Substitutions in an antibody Fv designed against CyaY

The starting design was an antibody Fv set against the strands and neighboring loops of CyaY, an iron-sulfur cluster assembly protein from Ralstonia nicotianae.

Target sequence: MPPLTESEFLALADAELGRIERTVERAADEVDADIEIGRVGNVLTLEFDDGSKIIINSQTPMQELWVAARAGGFHFRRNDGRWVDTRSGEELYVALSRYVSQQSEVDVTLVAD

Starting design: VH: QVQLQESGPGLVKPSQTLSLTCSFSGFSLDDILLGVGWIRQPSGKGLEWLAHIWFFDNTDYNPSLKSRLTISKDTSKNQVSLKITSVTAADTAVYFCAHSYMTSYYYEYWGQGTLVTVSS VL: DIQMTQSTSSLSASVGDRVTITCRASQSINDYLNWYQQKPGKAVKLLIYYASYLQSGVPSRFSGSGSGTDYTLTISSLQQEDFATYFCQQDYDDASTFGQGTKLEIK

This is the structural model for those sequences.
Amino acid sequence: MPPLTESEFLALADAELGRIERTVERAADEVDADIEIGRVGNVLTLEFDDGSKIIINSQTPMQELWVAARAGGFHFRRNDGRWVDTRSGEELYVALSRYVSQQSEVDVTLVAD
Amino acid sequence: QVQLQESGPGLVKPSQTLSLTCSFSGFSLDDILLGVGWIRQPSGKGLEWLAHIWFFDNTDYNPSLKSRLTISKDTSKNQVSLKITSVTAADTAVYFCAHSYMTSYYYEYWGQGTLVTVSS
Amino acid sequence: DIQMTQSTSSLSASVGDRVTITCRASQSINDYLNWYQQKPGKAVKLLIYYASYLQSGVPSRFSGSGSGTDYTLTISSLQQEDFATYFCQQDYDDASTFGQGTKLEIK
């Protein structure tokens, strides 16, 4: 697979941050979880009732999405149209579901639209 | 401007616990976009990574030293600490703290280092 | 643990020379490879991250290359201020390691 240009990566990363935002909003409403979502540029922040956060941002040089959560720090790279953890291979929304569930203390399932 | 300053005891006797502190200016440990690592260097030798902590107190340790290391942070004092138990002469080194962005372990800013000597 | 090997511990060169310093990982590290410069009495300085990206403020005569297990730092035209010790570092896994260092000395 040819590498993405910087412009292509920025577009895909921006779209994915938006998709995460919409997906978390919908899933949180469905299970009555209070998750405050903020976005400034390429940084998406989820804030939970206990004051904890999950931070998701894009890293253009590495062409990755980085996630900082209570569970740890994780890096996701695009492979065949999906974002997967660079170490474990776990798919982004599967991983985010686990991180969000841990910090909201409610079972939250994130499925990309 | 980000600045880091290590402080330590200078001299520690064998079998005691070594305590080190890294103080920060130019940013706050409440900033969830930062990580802090400790690296040491014995005289005339290379760099040895010891530990890393980031915003949720999640920690990573050098596996060969893990049973002796504790990294922690105190956001009210804007400090990160490293403790090494049961020290020997092999722990004599210059100790550095360093700052990384978010989930990375590449260190953009380093302190000047502090020498710790383990001697009877 | 991932071992990082810098097979050359000391290298002599003259101002103006092209210098290469190599680093080998014991397993593939997917370009999670960084280069640092250390001079006596000065703070350690990040030069290159993610194998080939130049840190802000670092002169363009420095470059990084490589992939998989084999990585290279190149100084295209050595300057007086470049005499220092250079370390590679992997940050691929959660137990980061440094190479043992390569000291670049004036010839």
């Amino acid at each position: 697979m040819p590498p993405l240009t910087e412009s292509e990566f920025l577009a895909l990363a921006d779209a994915e941050l938006g998709r995460i935002e919409r997906t978390v909003e919908r899933a949180a409403d469905e299970v009555d979880a209070d998750i405050e979502i903020g976005r400034v540029g390429n940084v998406l922040t989820l804030e939970f009732d206990d004051g904890s956060k999950i931070i998701i941002n894009s890293q253009t040089p590495m062409q990755e999405l980085w996630v900082a959560a209570r569970a740890g720090g994780f890096h996701f790279r695009r492979n065949d149209g999906r974002w997967v953890d660079t170490r474990s291979g776990e798919e982004l929304y599967v991983a985010l579901s686990r991180y969000v569930s841990q910090q909201s203390e409610v079972d939250v399932t994130l499925v990309a639209d | 401007q980000v600045q880091l300053q290590e402080s330590g005891p200078g001299l520690v006797k064998p079998s005691q616990t070594l305590s080190l502190t890294c103080s920060f200016s130019g940013f706050s440990l409440d900033d969830i976009l930062l990580g802090v690592g400790w690296i040491r260097q014995p005289s005339g030798k290379g760099l040895e990574w010891l530990a890393h902590i980031w915003f949720f107190d999640n920690t990573d340790y050098n596996p060969s030293l893990k049973s002796r290391l504790t990294i922690s942070k105190d956001t009210s004092k804007n400090q990160v600490s490293l403790k090494i138990t049961s020290v020997t002469a092999a722990d004599t080194a210059v100790y550095f703290c360093a700052h990384s962005y978010m989930t990375s372990y590449y260190y953009e800013y380093w302190g000047q280092g502090t020498l710790v000597t383990v001697s009877s | 643990d991932i071992q990082m090997t810098q097979s050359t511990s000391s290298l002599s060169a003259s101002v103006g020379d092209r210098v290469t310093i190599t680093c080998r990982a014991s397993q593939s590290i997917n370009d999670y490879l960084n280069w640092y410069q250390q001079k006596p009495g000065k703070a350690v300085k990040l030069l290159i991250y993610y194998a080939s990206y130049l840190q802000s403020g670092v002169p363009s005569r420095f470059s990084g290359s490589g992939s998989g297990t084999d990585y290279t730092l190149t100084i295209s035209s050595l300057q007086q201020e470049d005499f220092a010790t250079y370390f590679c570092q992997q940050d691929y896994d959660d137990a980061s390691t440094f190479g043992q260092g390569t000291k670049l000395e004036i010839k």

All structures, gains, losses and neutral results here were computed estimates, not measurements. Numbering is sequential along each chain.

At the center, heavy-chain Met102 lay across CyaY Ile55, Asn57, Trp66 and Val67, while its neighbors Tyr101 and Thr103 hydrogen-bonded to target Asn57 and His75, respectively. Light-chain tyrosines covered the target's helical Pro61 and Met62, and the light chain also formed hydrogen bonds with target Glu64, His75, Arg77 and Arg87. Each design was built on and compared with the best one so far, called the template.

1. Heavy-chain Met102Gly, in CDR-H3, left predicted binding about the same. The methionine's broad contact shrank to a graze of target Trp66, but the pose shifted, bringing heavy-chain Leu33 and Phe55 onto target Ile55, which may have compensated. The starting design remained the template.

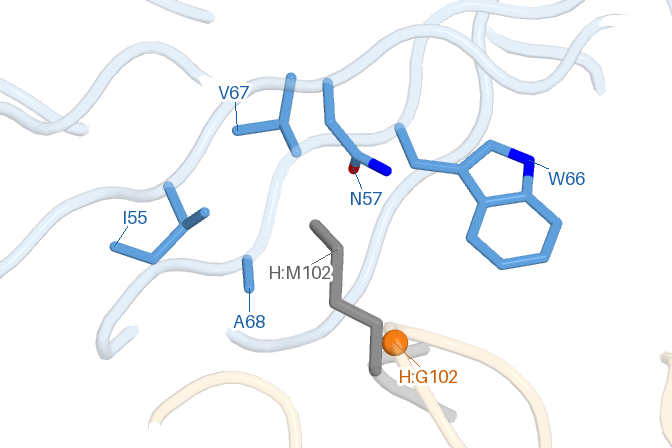
Heavy-chain Met102Gly near target Ile55, Asn57 and Trp66, with the old side chain gray, the new residue orange and the target's residues blue. In every panel, a dashed line is a polar contact in that particular model; some don't hold up in repeat predictions, and the text doesn't count them.

2. Heavy-chain Phe56Met (CDR-H2) and light-chain Tyr92Phe (CDR-L3) together were expected to enhance affinity. The methionine rested against target Ser52, whereas the ring had met Lys53 and Ala69. Light-chain residue 92 kept its backbone hydrogen bond to target Arg87, which needs no hydroxyl. Neither substitution could be credited alone, and both entered the template.

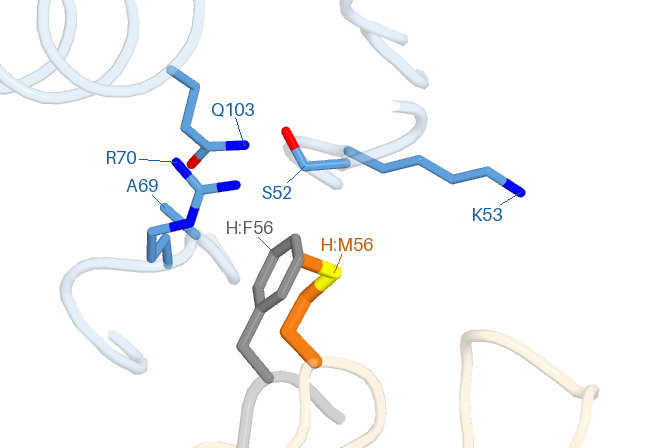
Heavy-chain Phe56Met with target Ser52, Lys53 and Ala69.

3. Heavy-chain Ile32Tyr, in CDR-H1, made little difference to predicted affinity. The isoleucine had touched target Ile55, while the tyrosine found no lasting partner. New contacts elsewhere, including heavy-chain Met56 against target Lys53, perhaps balanced the loss. The isoleucine was retained.

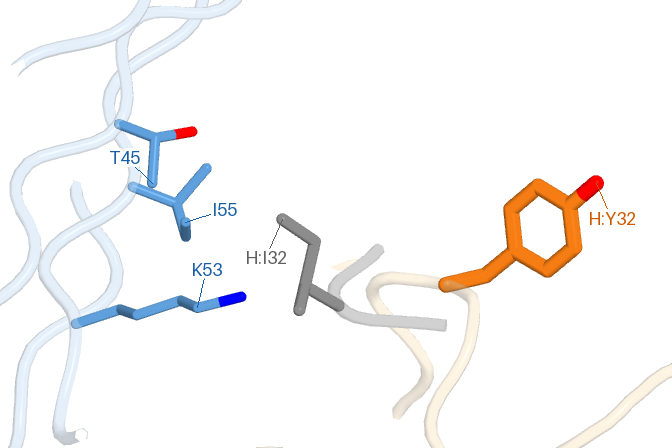
Heavy-chain Ile32Tyr beside target Thr45, Lys53 and Ile55.

4. With light-chain Phe92Glu, the design was predicted to bind about as well as the template. A carboxylate might have paired with target Arg87, but the residue made only the existing backbone hydrogen bond, suggesting that its side chain mattered little. The substitution was not kept.

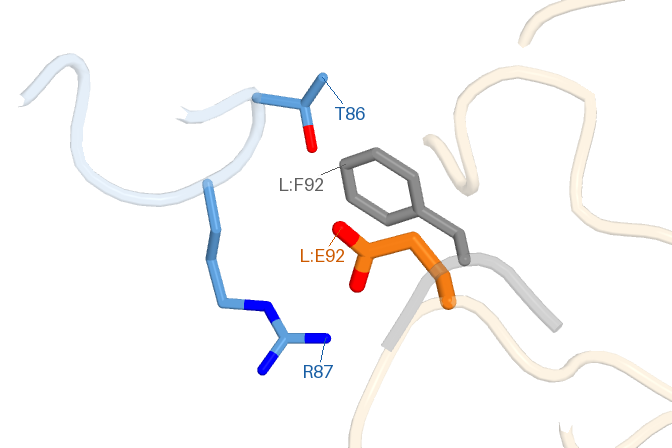
Light-chain Phe92Glu with target Thr86 and Arg87.

5. Light-chain Tyr50Trp (CDR-L2) and Phe92Trp had no clear net effect on predicted binding. At position 50, hydrogen bonds to target Arg77 and the Met62 backbone disappeared, and the indole lay against Met62 and Trp66. The other tryptophan added packing against target Arg87, so opposing effects may have canceled. The template was unchanged.

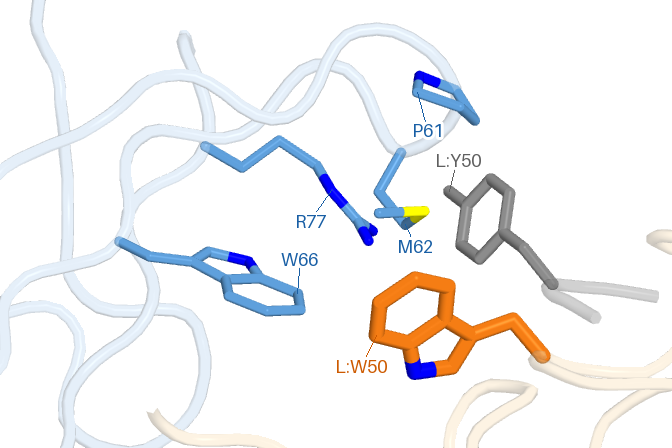
Light-chain Tyr50Trp among target Pro61, Met62, Trp66 and Arg77.

6. Heavy-chain Thr103Val, in CDR-H3, was expected to enhance affinity slightly. Valine has threonine's shape with a methyl in place of the hydroxyl. It kept the contacts with target Ala68 and Gly73, added Trp66, and hydrogen-bonded to His75 through its own backbone. This largely nonpolar patch seemed to suit the extra methyl, and the valine was carried forward.

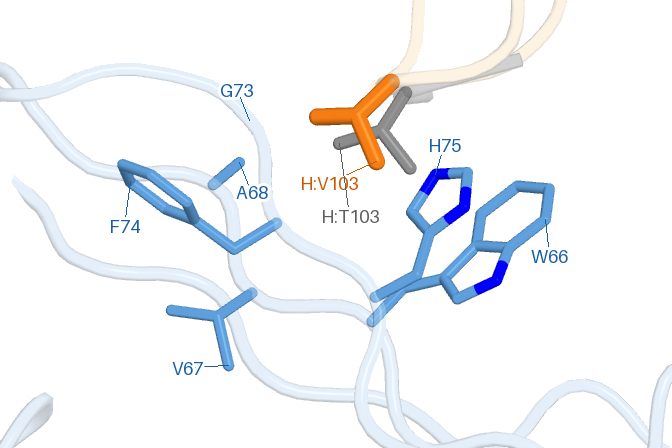
Heavy-chain Thr103Val with target Trp66, Ala68, Gly73 and His75.

7. After heavy-chain Asn58Val (CDR-H2) and Glu108Thr (CDR-H3), predicted binding was essentially unchanged. Valine could not reproduce the asparagine's hydrogen bond to the backbone of target Arg70 and only skimmed that region. Position 108 had no stable target contact before or after. The bond appeared dispensable in this pairing, and neither substitution was adopted.

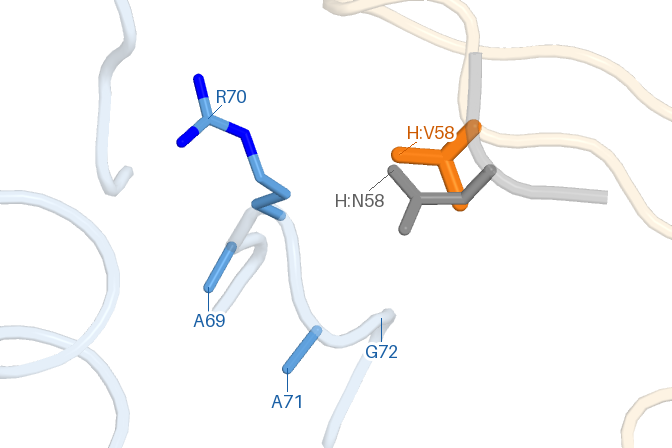
Heavy-chain Asn58Val near target Ala69, Arg70 and Gly72.

8. Light-chain Tyr53Phe, in CDR-L2, gave slightly stronger predicted binding and joined the template. The ring stayed on target Pro61 but lost its hydrogen bond to that residue's backbone, while light-chain Asn30 gained one to the backbone of target Thr86. Aromatic rings sit well against proline, and the hydroxyl may not have repaid the cost of leaving water.

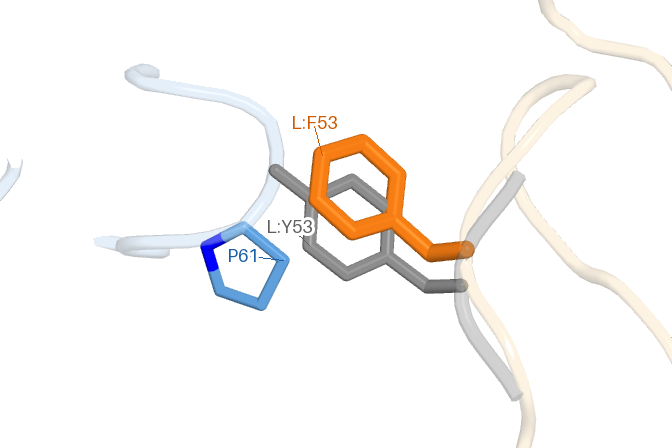
Light-chain Tyr53Phe beside target Pro61.

9. The design with light-chain Tyr50Ile and Asp93Tyr (CDR-L3) was predicted to bind worse and was set aside. Isoleucine still reached target Met62 but offered no hydrogen bond to Arg77. Position 93 lost its faint contact with target Arg87, and light-chain Tyr32 lost its bond to target Glu64. Disrupted polar contacts were a plausible cause, although the substitutions were not separated.

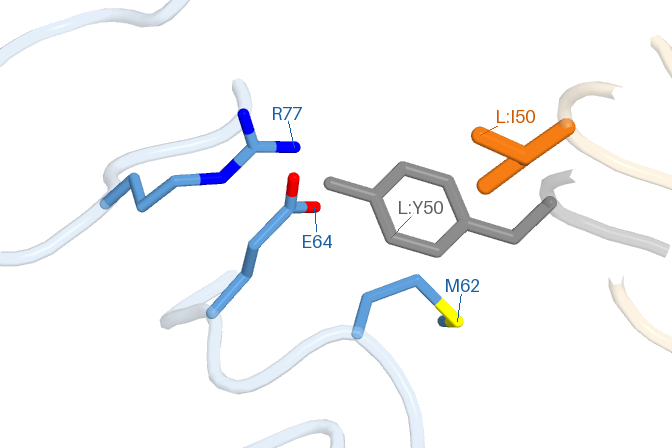
Light-chain Tyr50Ile with target Met62, Glu64 and Arg77.

10. Light-chain Tyr50Trp, now alone, was expected to reduce affinity. The indole spread over target Pro61, Met62 and Trp66, but the hydrogen bond to Arg77 vanished, as did that between heavy-chain Tyr101 and target Asn57. Wider packing apparently could not replace them, and the tyrosine stayed. In design 5, the accompanying substitution or the different template may have masked this cost.

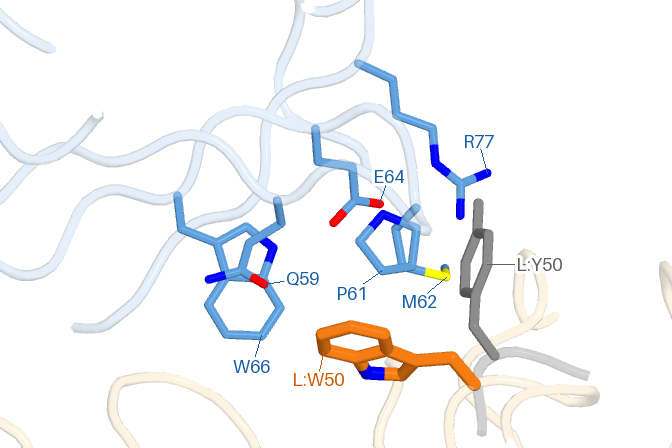
Light-chain Tyr50Trp near target Pro61, Met62, Trp66 and Arg77.

11. With heavy-chain Trp54Thr, in CDR-H2, the Fv was predicted to bind slightly better. The tryptophan had covered target Ala68, Gly72 and Gly73, whereas threonine made no persistent contact, so local packing did not explain the gain. A new salt bridge between light-chain Asp94 and target Arg87 may have contributed. This design became the template.

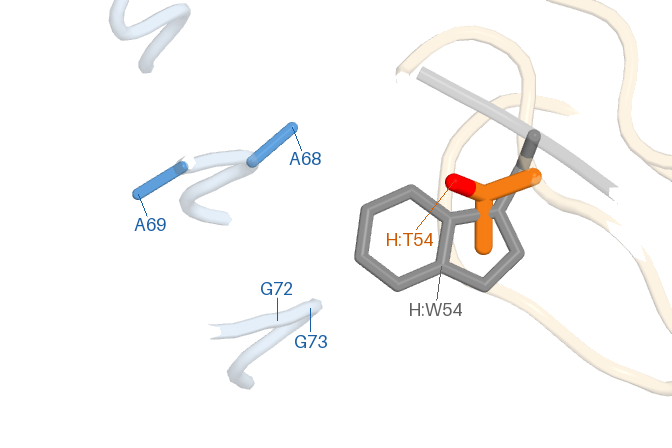
Heavy-chain Trp54Thr with target Ala68, Gly72 and Gly73.

12. Heavy-chain Met102Phe and Ser104Trp, both in CDR-H3, made predicted binding far weaker. Each kept its old partners, with the phenylalanine adding target Ala68 and the tryptophan adding Gly73 and His75. Between them, however, heavy-chain Val103 lost its contact with target Trp66 and its backbone bond to His75. The added bulk probably crowded the loop out of position, and both substitutions were discarded.

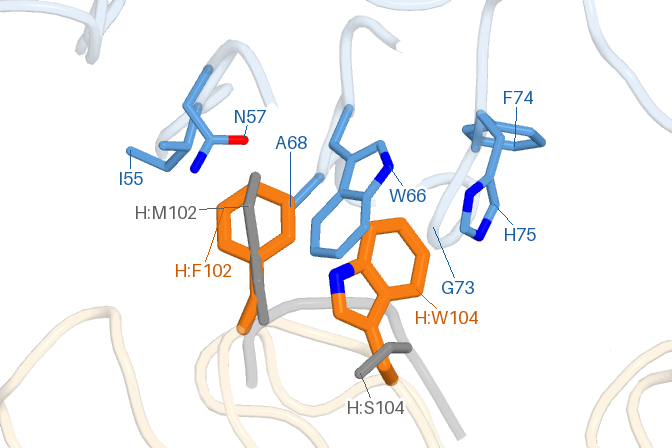
Heavy-chain Met102Phe and Ser104Trp among target Ile55, Trp66, Ala68 and His75.

13. Light-chain Asp93Ser was roughly neutral for predicted affinity and was not retained. Both side chains merely brushed target Arg87, consistent with a peripheral position. The neighboring salt bridge from light-chain Asp94 was lost without evident cost, a reason for caution about its role in design 11.

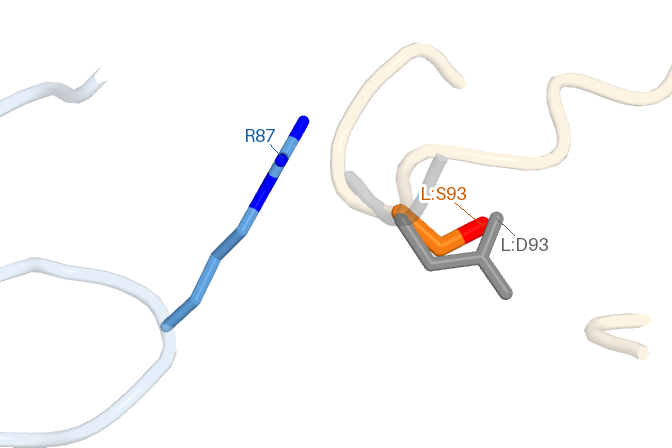
Light-chain Asp93Ser beside target Arg87.

14. Heavy-chain Leu33Phe (CDR-H1), Met102Gly and Tyr106Val (CDR-H3) together yielded slightly stronger predicted binding. Where leucine had hardly reached target Ile55, phenylalanine lay against both Val43 and Ile55. Glycine gave up the methionine's packing, valine lost the tyrosine's marginal contacts, and hydrogen bonds to target Asn57 and His75 disappeared elsewhere. The ring may have taken over hydrophobic surface vacated by methionine, but its effect was not isolated. All three entered the template.

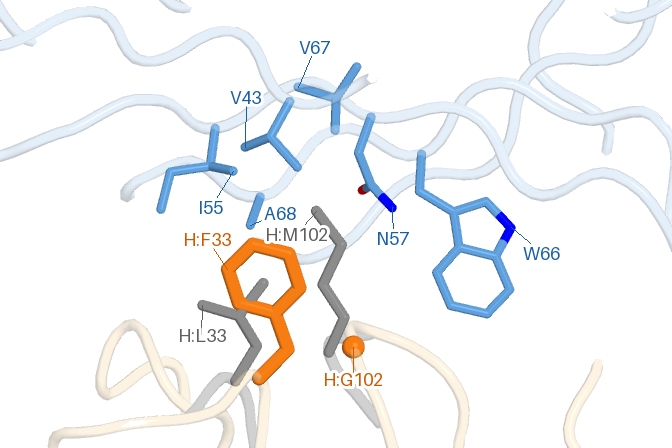
Heavy-chain Met102Gly and Leu33Phe with target Val43, Ile55 and Trp66.

15. Heavy-chain Phe55Val (CDR-H2) with light-chain Tyr53's replacement changed again, as Phe53Met, left predicted affinity about level. Valine lost the ring's hold on target Ile55 and Ala68, while methionine preserved the contact with Pro61. Gains elsewhere, including a hydrogen bond from light-chain Tyr50 to the backbone of target Met62, may have offset the loss. The template stood.

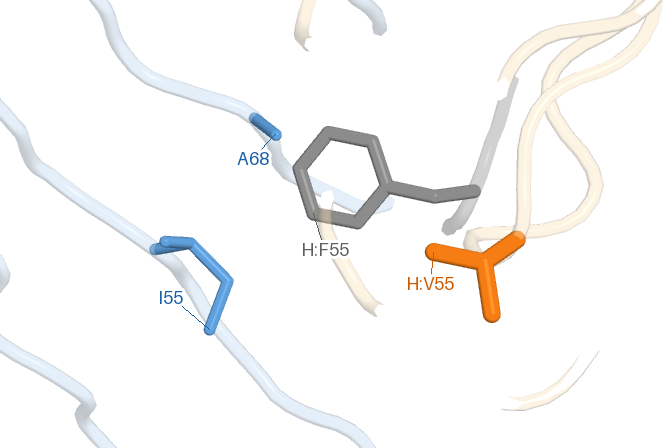
Heavy-chain Phe55Val near target Ile55 and Ala68.

Design 14 was the best overall and was predicted to bind far better than the start, with moderate confidence in its modeled interface. It carried heavy-chain Leu33Phe, Trp54Thr, Phe56Met, Met102Gly, Thr103Val and Tyr106Val, plus light-chain Tyr53Phe and Tyr92Phe.

Final design: VH: QVQLQESGPGLVKPSQTLSLTCSFSGFSLDDIFLGVGWIRQPSGKGLEWLAHITFMDNTDYNPSLKSRLTISKDTSKNQVSLKITSVTAADTAVYFCAHSYGVSYVYEYWGQGTLVTVSS VL: DIQMTQSTSSLSASVGDRVTITCRASQSINDYLNWYQQKPGKAVKLLIYYASFLQSGVPSRFSGSGSGTDYTLTISSLQQEDFATYFCQQDFDDASTFGQGTKLEIK

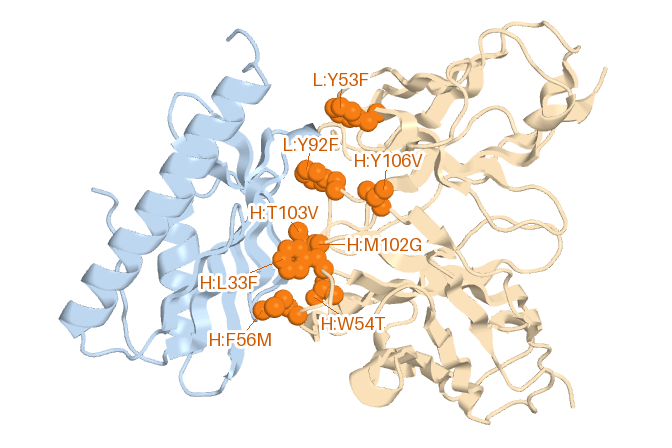
The final complex, with the target pale blue, the binder pale orange and side chains differing from the start as orange spheres.

The predictions favored nonpolar coverage of CyaY's strands. Heavy-chain Phe33, Phe55 and Met56 covered the patch around target Val43, Lys53, Ile55 and Ala68, while heavy-chain Tyr101, a compact Val103 and a small Ser104 met target Trp66. In the light chain, they favored tyrosine at 50, able both to touch target Met62 and to hydrogen-bond to Arg77, and a nonpolar residue at 53 against target Pro61. Light-chain Asn30 and Tyr32 supplied polar contacts around target Glu64, Arg77 and Thr86, and position 92 tolerated varied side chains while its backbone engaged target Arg87. The predictions argued against replacing light-chain Tyr50 or placing large aromatics at heavy-chain 102 and 104 together, even where the larger residues touched more of the target.